Scientist: The target is the Swiss Army Knife 2H phosphoesterase domain-containing protein from Paenibacillus: MTWFETKGTITYFETWAIAECPKDIMNYYGHWVYRTHHVKLNKPKFGSHISIIRGEDVDPERKIRFWGKYAHQPLTFAYSNEMGHNAEHYWLPVYSREMERLRTELGLPKDPPFGFHLTLGRIPH

The starting minibinder is: SKEEILAAYTREALKIIDNSGLDPFALDDLPDLFLEGYYLQEDLIAKGGSEEEVQKVADEYIKLIKELVEKFQAEAAARAKKNQ

Backbone model:
Amino acid sequence: MTWFETKGTITYFETWAIAECPKDIMNYYGHWVYRTHHVKLNKPKFGSHISIIRGEDVDPERKIRFWGKYAHQPLTFAYSNEMGHNAEHYWLPVYSREMERLRTELGLPKDPPFGFHLTLGRIPH
Amino acid sequence: SKEEILAAYTREALKIIDNSGLDPFALDDLPDLFLEGYYLQEDLIAKGGSEEEVQKVADEYIKLIKELVEKFQAEAAARAKKNQ
């Protein structure tokens, strides 16, 4: 398993925090899915993202202190070249201590229930 | 204001998705759809689009998000019955 380190940009919405990722990662591995698995993924129109927080209950006092703290800043993450997939999606596994700290600072478990991942696209049906 | 329309869109879209009861991993298409609507409205605002134009995008994408949530909820329910 090989891991590659890069940076994304953090954006906060009312109840979500995401990292916007370089398009080249999505495009490169989407091409490899096409060549090696013969699946042409339905890719995100505006590039890929990594969900850090999605509609999870955050303590109001911690939210006042920390929500938005890292807005528009670079955030380091690692992604694996060992693509995951199921019946519906292909993705890259993601590891990031910075994403873990962002979550624990808000009082959330360091691991999200959905797992950190970079979605490559949906399998067309 | 146009900014208030975008904020209301964001609040409503995230509420629909967050309260859907769907598996968060199975919801990857919903964040993409939300962001598409968000960035289209943001672009309209930056280019001097009218409140009517921004509201039309917001209404369209709320409808699309609701439809997709309902589709995924029906699919999840069908799978649960099949596995019983």

Colleague: Every structure and binding outcome here is a computed prediction, not a measurement.

Scientist: What does L14F do in the binder's first helix?

Colleague: It comes out behind in the prediction, so the starting design remains the template, our best so far. Leucine rests against the target's W16, and phenylalanine also reaches F13 and E14. However, the binder's P24 and D28 lose touch with the target's F114 and H89, so the larger ring may shift how the binder sits.

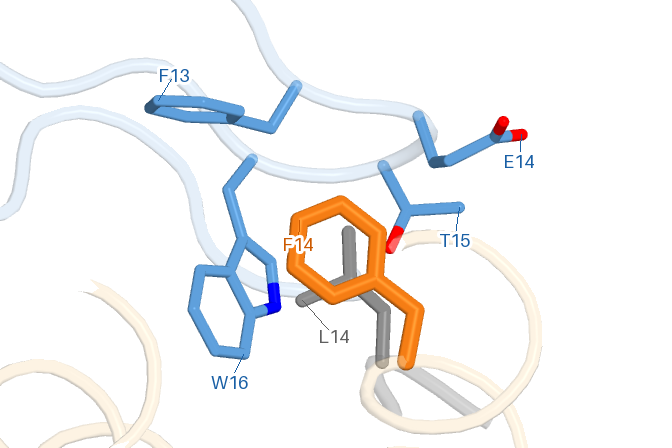
L14F beside the target's F13, E14, T15 and W16, with the old side chain gray, the new one orange and target residues blue. Throughout, dashed lines are the polar contacts of just the one model drawn; only those that persist from model to model count as bonds in the text.

Scientist: And Y39E, in the second helix?

Colleague: This variant falls behind the template. Tyrosine hydrogen-bonds to the target's E20 and lies against F46. Glutamate gives up both interactions and puts a negative charge near E20, which probably repels it.

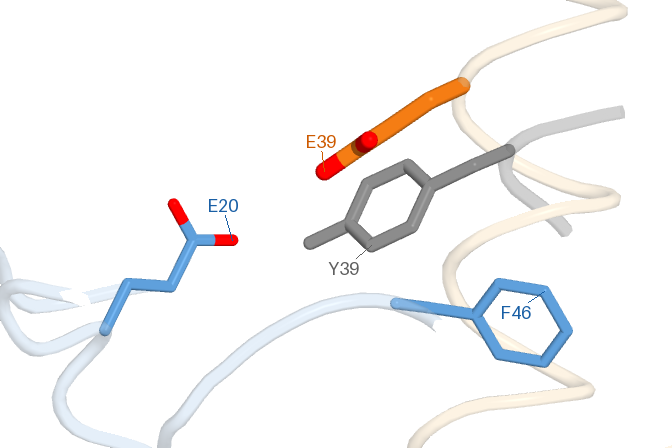
Y39E with the target's E20 and F46.

Scientist: What about R11M, P24L and D28E together?

Colleague: They come out far behind, with no reliable placement on the target. In the template, R11 touches the target's E14, P24 meets R54 and F114, and D28 forms a salt bridge with R54 and hydrogen bonds to H117 and T119. A longer acid might not fit that network, but no single edit can be blamed.

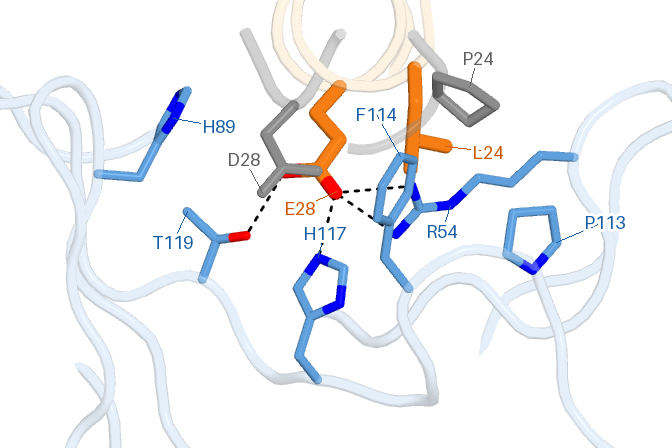
P24L and D28E with target residues including R54, F114, H117 and T119.

Scientist: How does F34H fare?

Colleague: The prediction puts it far behind and cannot settle how it docks. Phenylalanine sits against the target's F13 and W16, an aromatic patch that probably suits the smaller, more polar histidine poorly.

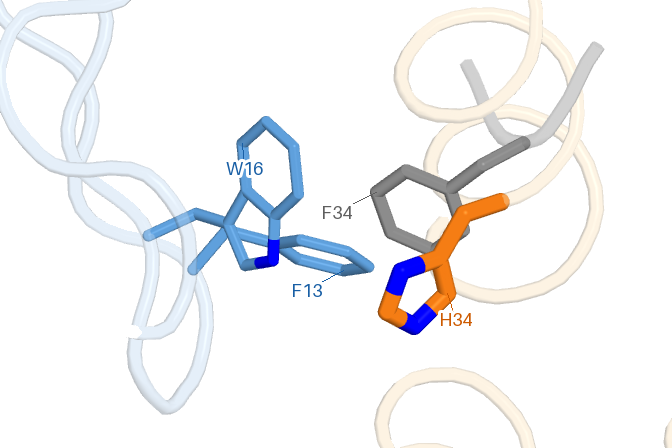
F34H with the target's F13 and W16.

Scientist: Back in the first helix, what about T10D?

Colleague: It comes out ahead and becomes the template. Aspartate keeps threonine's contact with the target's F13, adds one with E14 and hydrogen-bonds to E14's backbone. The binder's L14 now reaches E14 too. That bond may outweigh the cost of bringing two acids together.

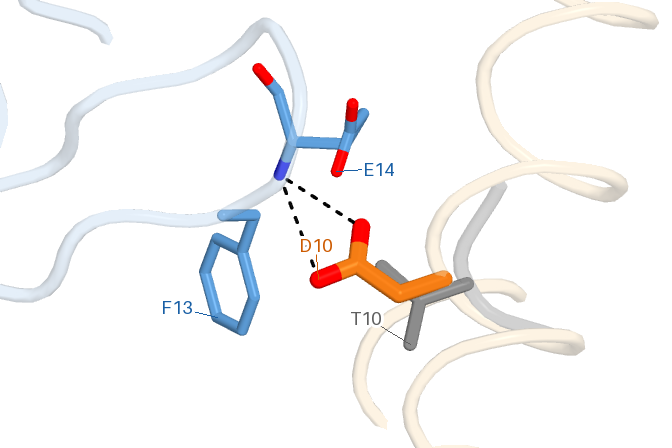
T10D with the target's F13 and E14.

Scientist: Suppose we combine D10S, F25M and D29L.

Colleague: That variant lands far behind the new template. Serine loses aspartate's hold on the target's F13 and E14. Methionine keeps W91 and H117 but misses F114, and leucine touches H89 and R122 without the old salt bridge to R122. Any of these losses could contribute.

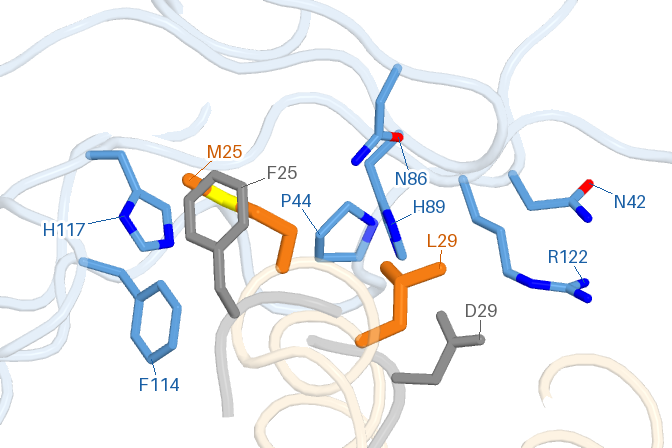
F25M and D29L with target residues including H89, F114, H117 and R122.

Scientist: What happens with A26D, in the second helix?

Colleague: It trails by a wide margin, and its position on the target is uncertain. Alanine only grazes the target's H89, so lost contacts don't explain this. Another acid near the binder's own D28 and D29 might be unfavorable, but that is a guess.

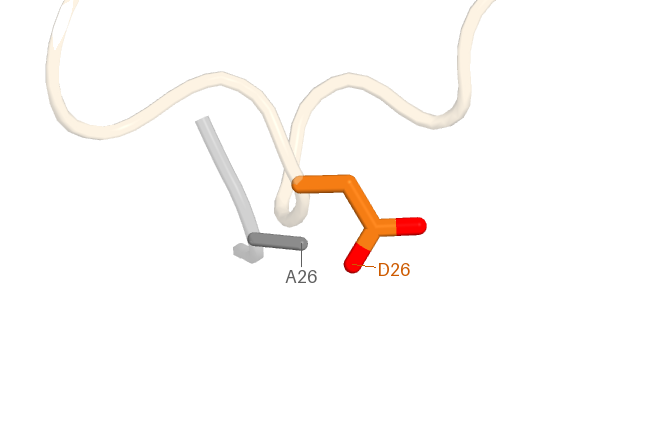
A26D laid onto the earlier design's pose, with no target residue close enough to draw.

Scientist: And P31M, Y39K and F72L as a set?

Colleague: They come out ahead in the prediction, and all three enter the template. Proline touches only the target's W16, whereas methionine extends to F13, I18 and H49 as well. It also restores a backbone hydrogen-bond donor within the helix. Lysine keeps the F46 contact and replaces tyrosine's hydrogen bond to E20 with a salt bridge. In the third helix, L72 just brushes the target's R122, where phenylalanine has no consistent contact. The first two edits look chemically helpful, though the credit belongs to the set.

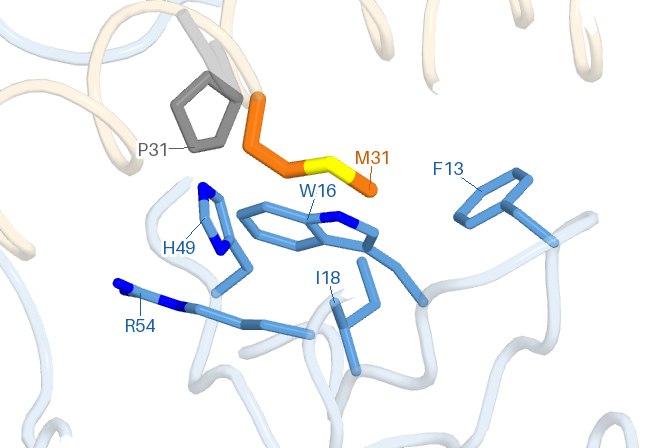
P31M with the target's F13, W16, I18, H49 and R54.

Scientist: Where does L27F land?

Colleague: Behind the template. Leucine touches both W16 and R54 on the target, while phenylalanine keeps only R54. The binder's F25 and D29 also lose contact with the target's H89. Despite new contacts from the binder's D32, the rigid ring seems a poorer fit.

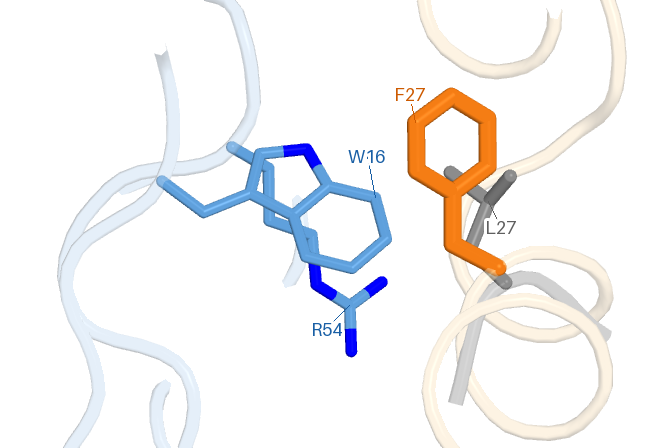
L27F with the target's W16 and R54.

Scientist: What about R11K, I17Y and D18Y, all in the first helix?

Colleague: Together they come out far behind. K11 still meets the target's E14, and Y17 still meets W16. Y18, though, trades aspartate's hydrogen bonds to T15 and W16 for contact with R54 and G55, and the binder's P24 and D28 lose their polar links to R54. Tyrosine may crowd that arginine, but the edit isn't tested alone.

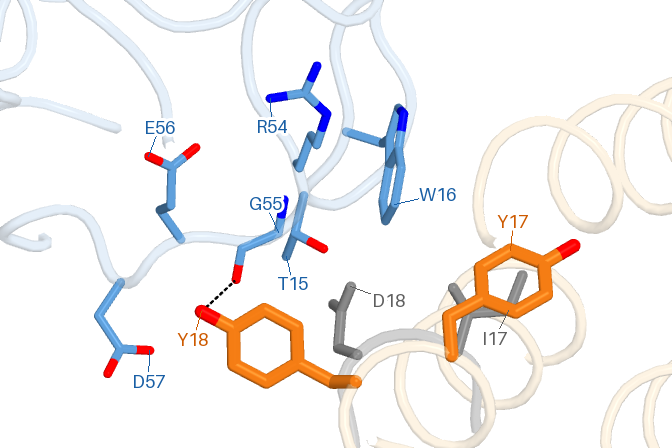
I17Y and D18Y with target residues including T15, W16, R54 and G55.

Scientist: How about D32S, midway along the second helix?

Colleague: The prediction places it ahead, so it joins the template. Serine keeps the contact with the target's P44 but drops aspartate's hydrogen bond to H49. Elsewhere, the binder's P24 loses its backbone bond to the target's R54 while settling against R54 and P113, and F25 gains F114. A small, neutral residue may let the helix seat better, even with fewer hydrogen bonds.

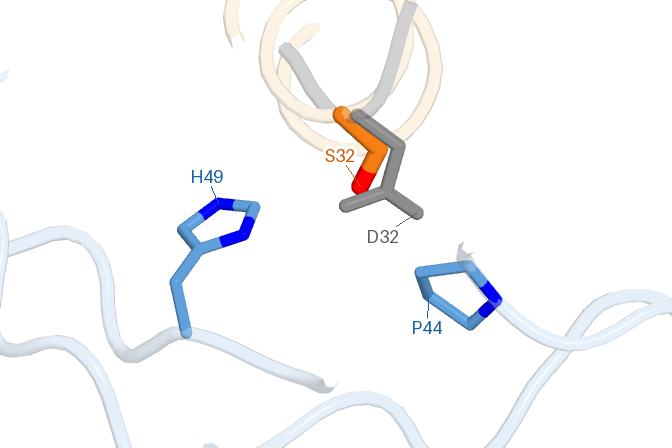
D32S with the target's P44 and H49.

Scientist: What does D29Y do?

Colleague: It comes out about level, and the template keeps aspartate. That residue hydrogen-bonds to the target's H89 and pairs with the charge of R122. Tyrosine instead lies against H89, G121 and R122 and hydrogen-bonds to the backbone of N42. The two sets of interactions appear to be a fair trade.

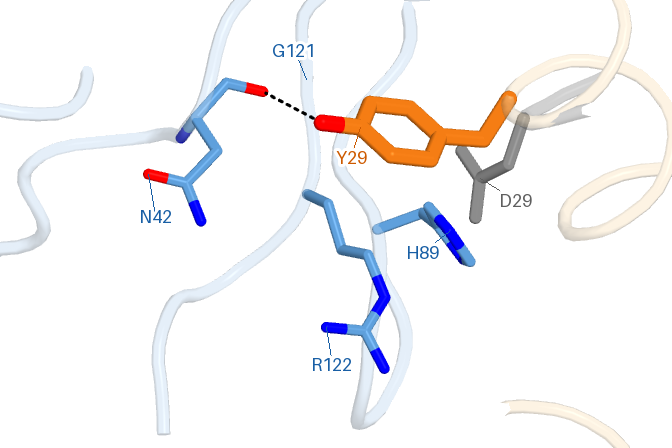
D29Y with the target's N42, H89, G121 and R122.

Scientist: And I65V, in the third helix?

Colleague: The prediction is essentially unchanged, so isoleucine stays. Neither side chain has a lasting contact with the target, and trimming one methyl group there seems to matter little.

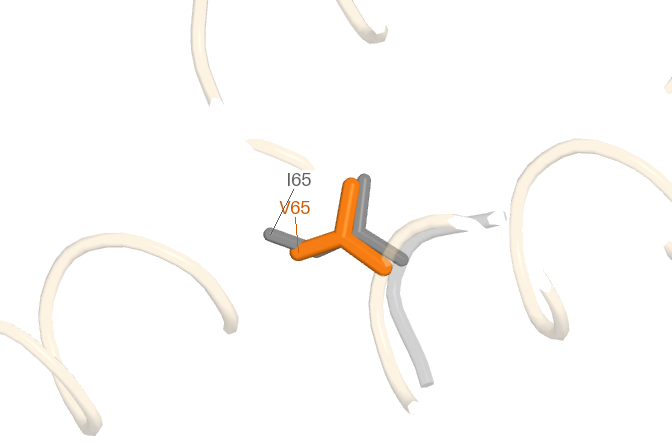
I65V, with no target residue close enough to draw.

Scientist: What about D43E, toward the end of the second helix?

Colleague: It roughly ties with the template and isn't carried forward. Aspartate makes no regular contact, and the longer glutamate only skims the target's F46, with the same charge.

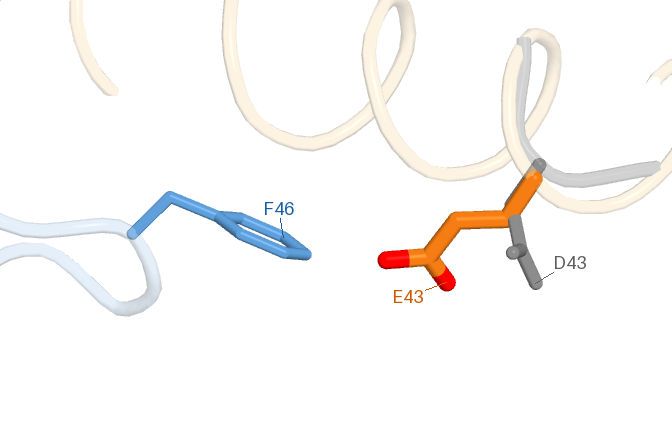
D43E with the target's F46.

Scientist: How does F34N compare?

Colleague: It comes out behind. In this template, phenylalanine rests against the target's F13, and asparagine loses that contact, although the binder's M31 picks one up. As with histidine, a smaller, polar side chain seems a poor substitute for the hydrophobic ring.

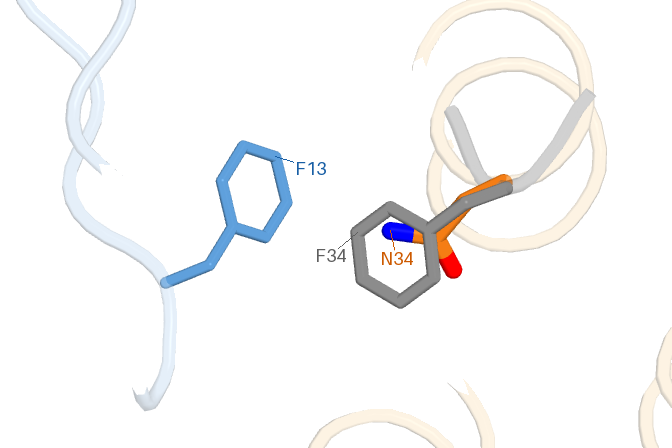
F34N with the target's F13.

Scientist: What if I17R, P24I and K39W go in together?

Colleague: The variant drops far behind. Arginine hardly reaches the target's W16, which isoleucine lies against. I24 keeps R54 and F114 but loses P113, and tryptophan touches E20 and F46 without lysine's salt bridge. Each edit gives something up, and their effects can't be separated.

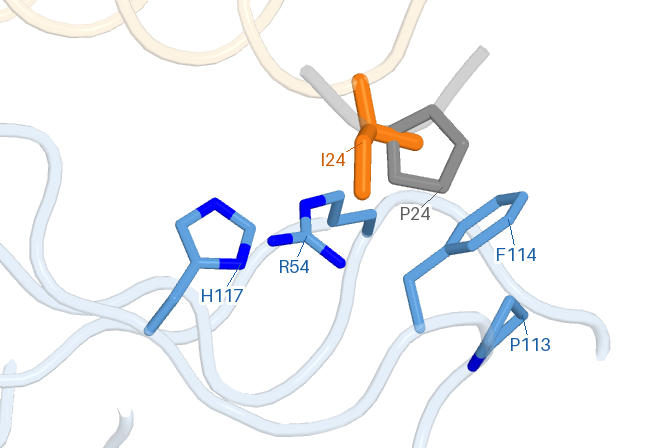
P24I with the target's R54, P113, F114 and H117.

Scientist: And M31A?

Colleague: It comes out far behind in the prediction. Methionine spans the target's W16, I18 and H49, while alanine reaches only W16. The binder's D10 and L14 also lose contact with the target's F13. This single edit suggests that a long hydrophobic side chain here fills space and steadies the neighboring contacts.

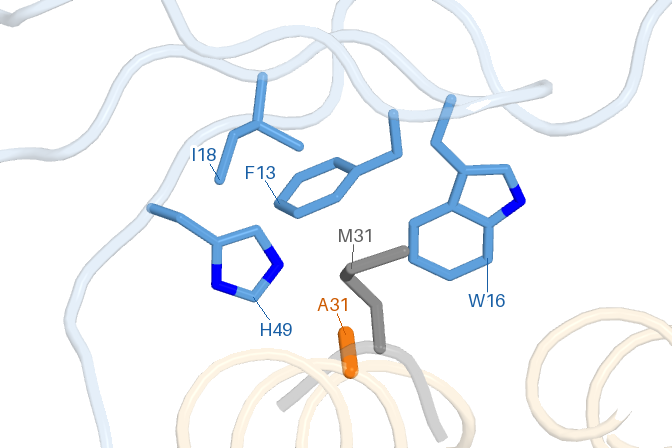
M31A with the target's F13, W16, I18 and H49.

Scientist: So which design is best overall?

Colleague: The one carrying T10D, P31M, D32S, Y39K and F72L. It comes out far ahead of the start, with a confidently predicted interface. Its sequence is: SKEEILAAYDREALKIIDNSGLDPFALDDLMSLFLEGYKLQEDLIAKGGSEEEVQKVADEYIKLIKELVEKLQAEAAARAKKNQ

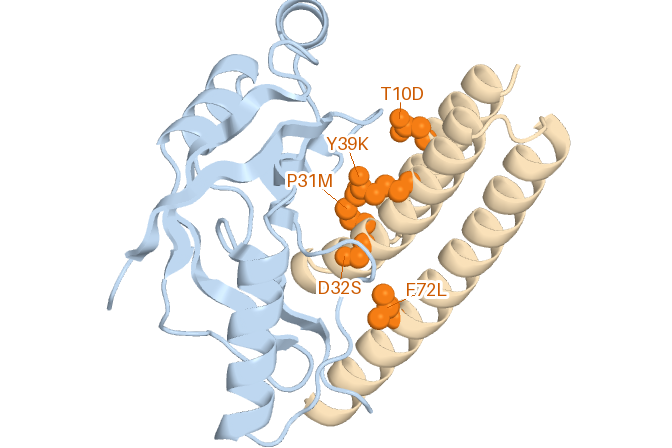
The final complex, with the target pale blue, the binder pale orange and side chains that differ from the start as orange spheres.

Scientist: What does this target want from a binder?

Colleague: The predictions favor hydrophobic cover over the target's F13, W16 and I18. The binder supplies it with a long methionine at 31, phenylalanine at 34 and leucines at 14 and 27, supported by I17, L35 and Y38. At the edge of that patch, they favor aspartate at 10, which bonds to the backbone of the target's E14, and a small serine at 32, beside the target's P44.

The best design also matches charges: its D28 pairs with the target's R54, and its K39 with E20. Its D18 hydrogen-bonds to the target's T15 and W16, its P24 sits by P113 and F114, and its F25 lies against W91, F114 and H117. Support for these choices is less direct, since it comes largely from combined edits. Binder position 29 accepts aspartate or tyrosine, and 43 and 65 tolerate the conservative edits tried.

The predictions disfavor phenylalanine at binder positions 14 and 27, shrinking 31 to alanine, polar replacements at 34, aspartate at 26, and an acid at 39 facing the target's E20.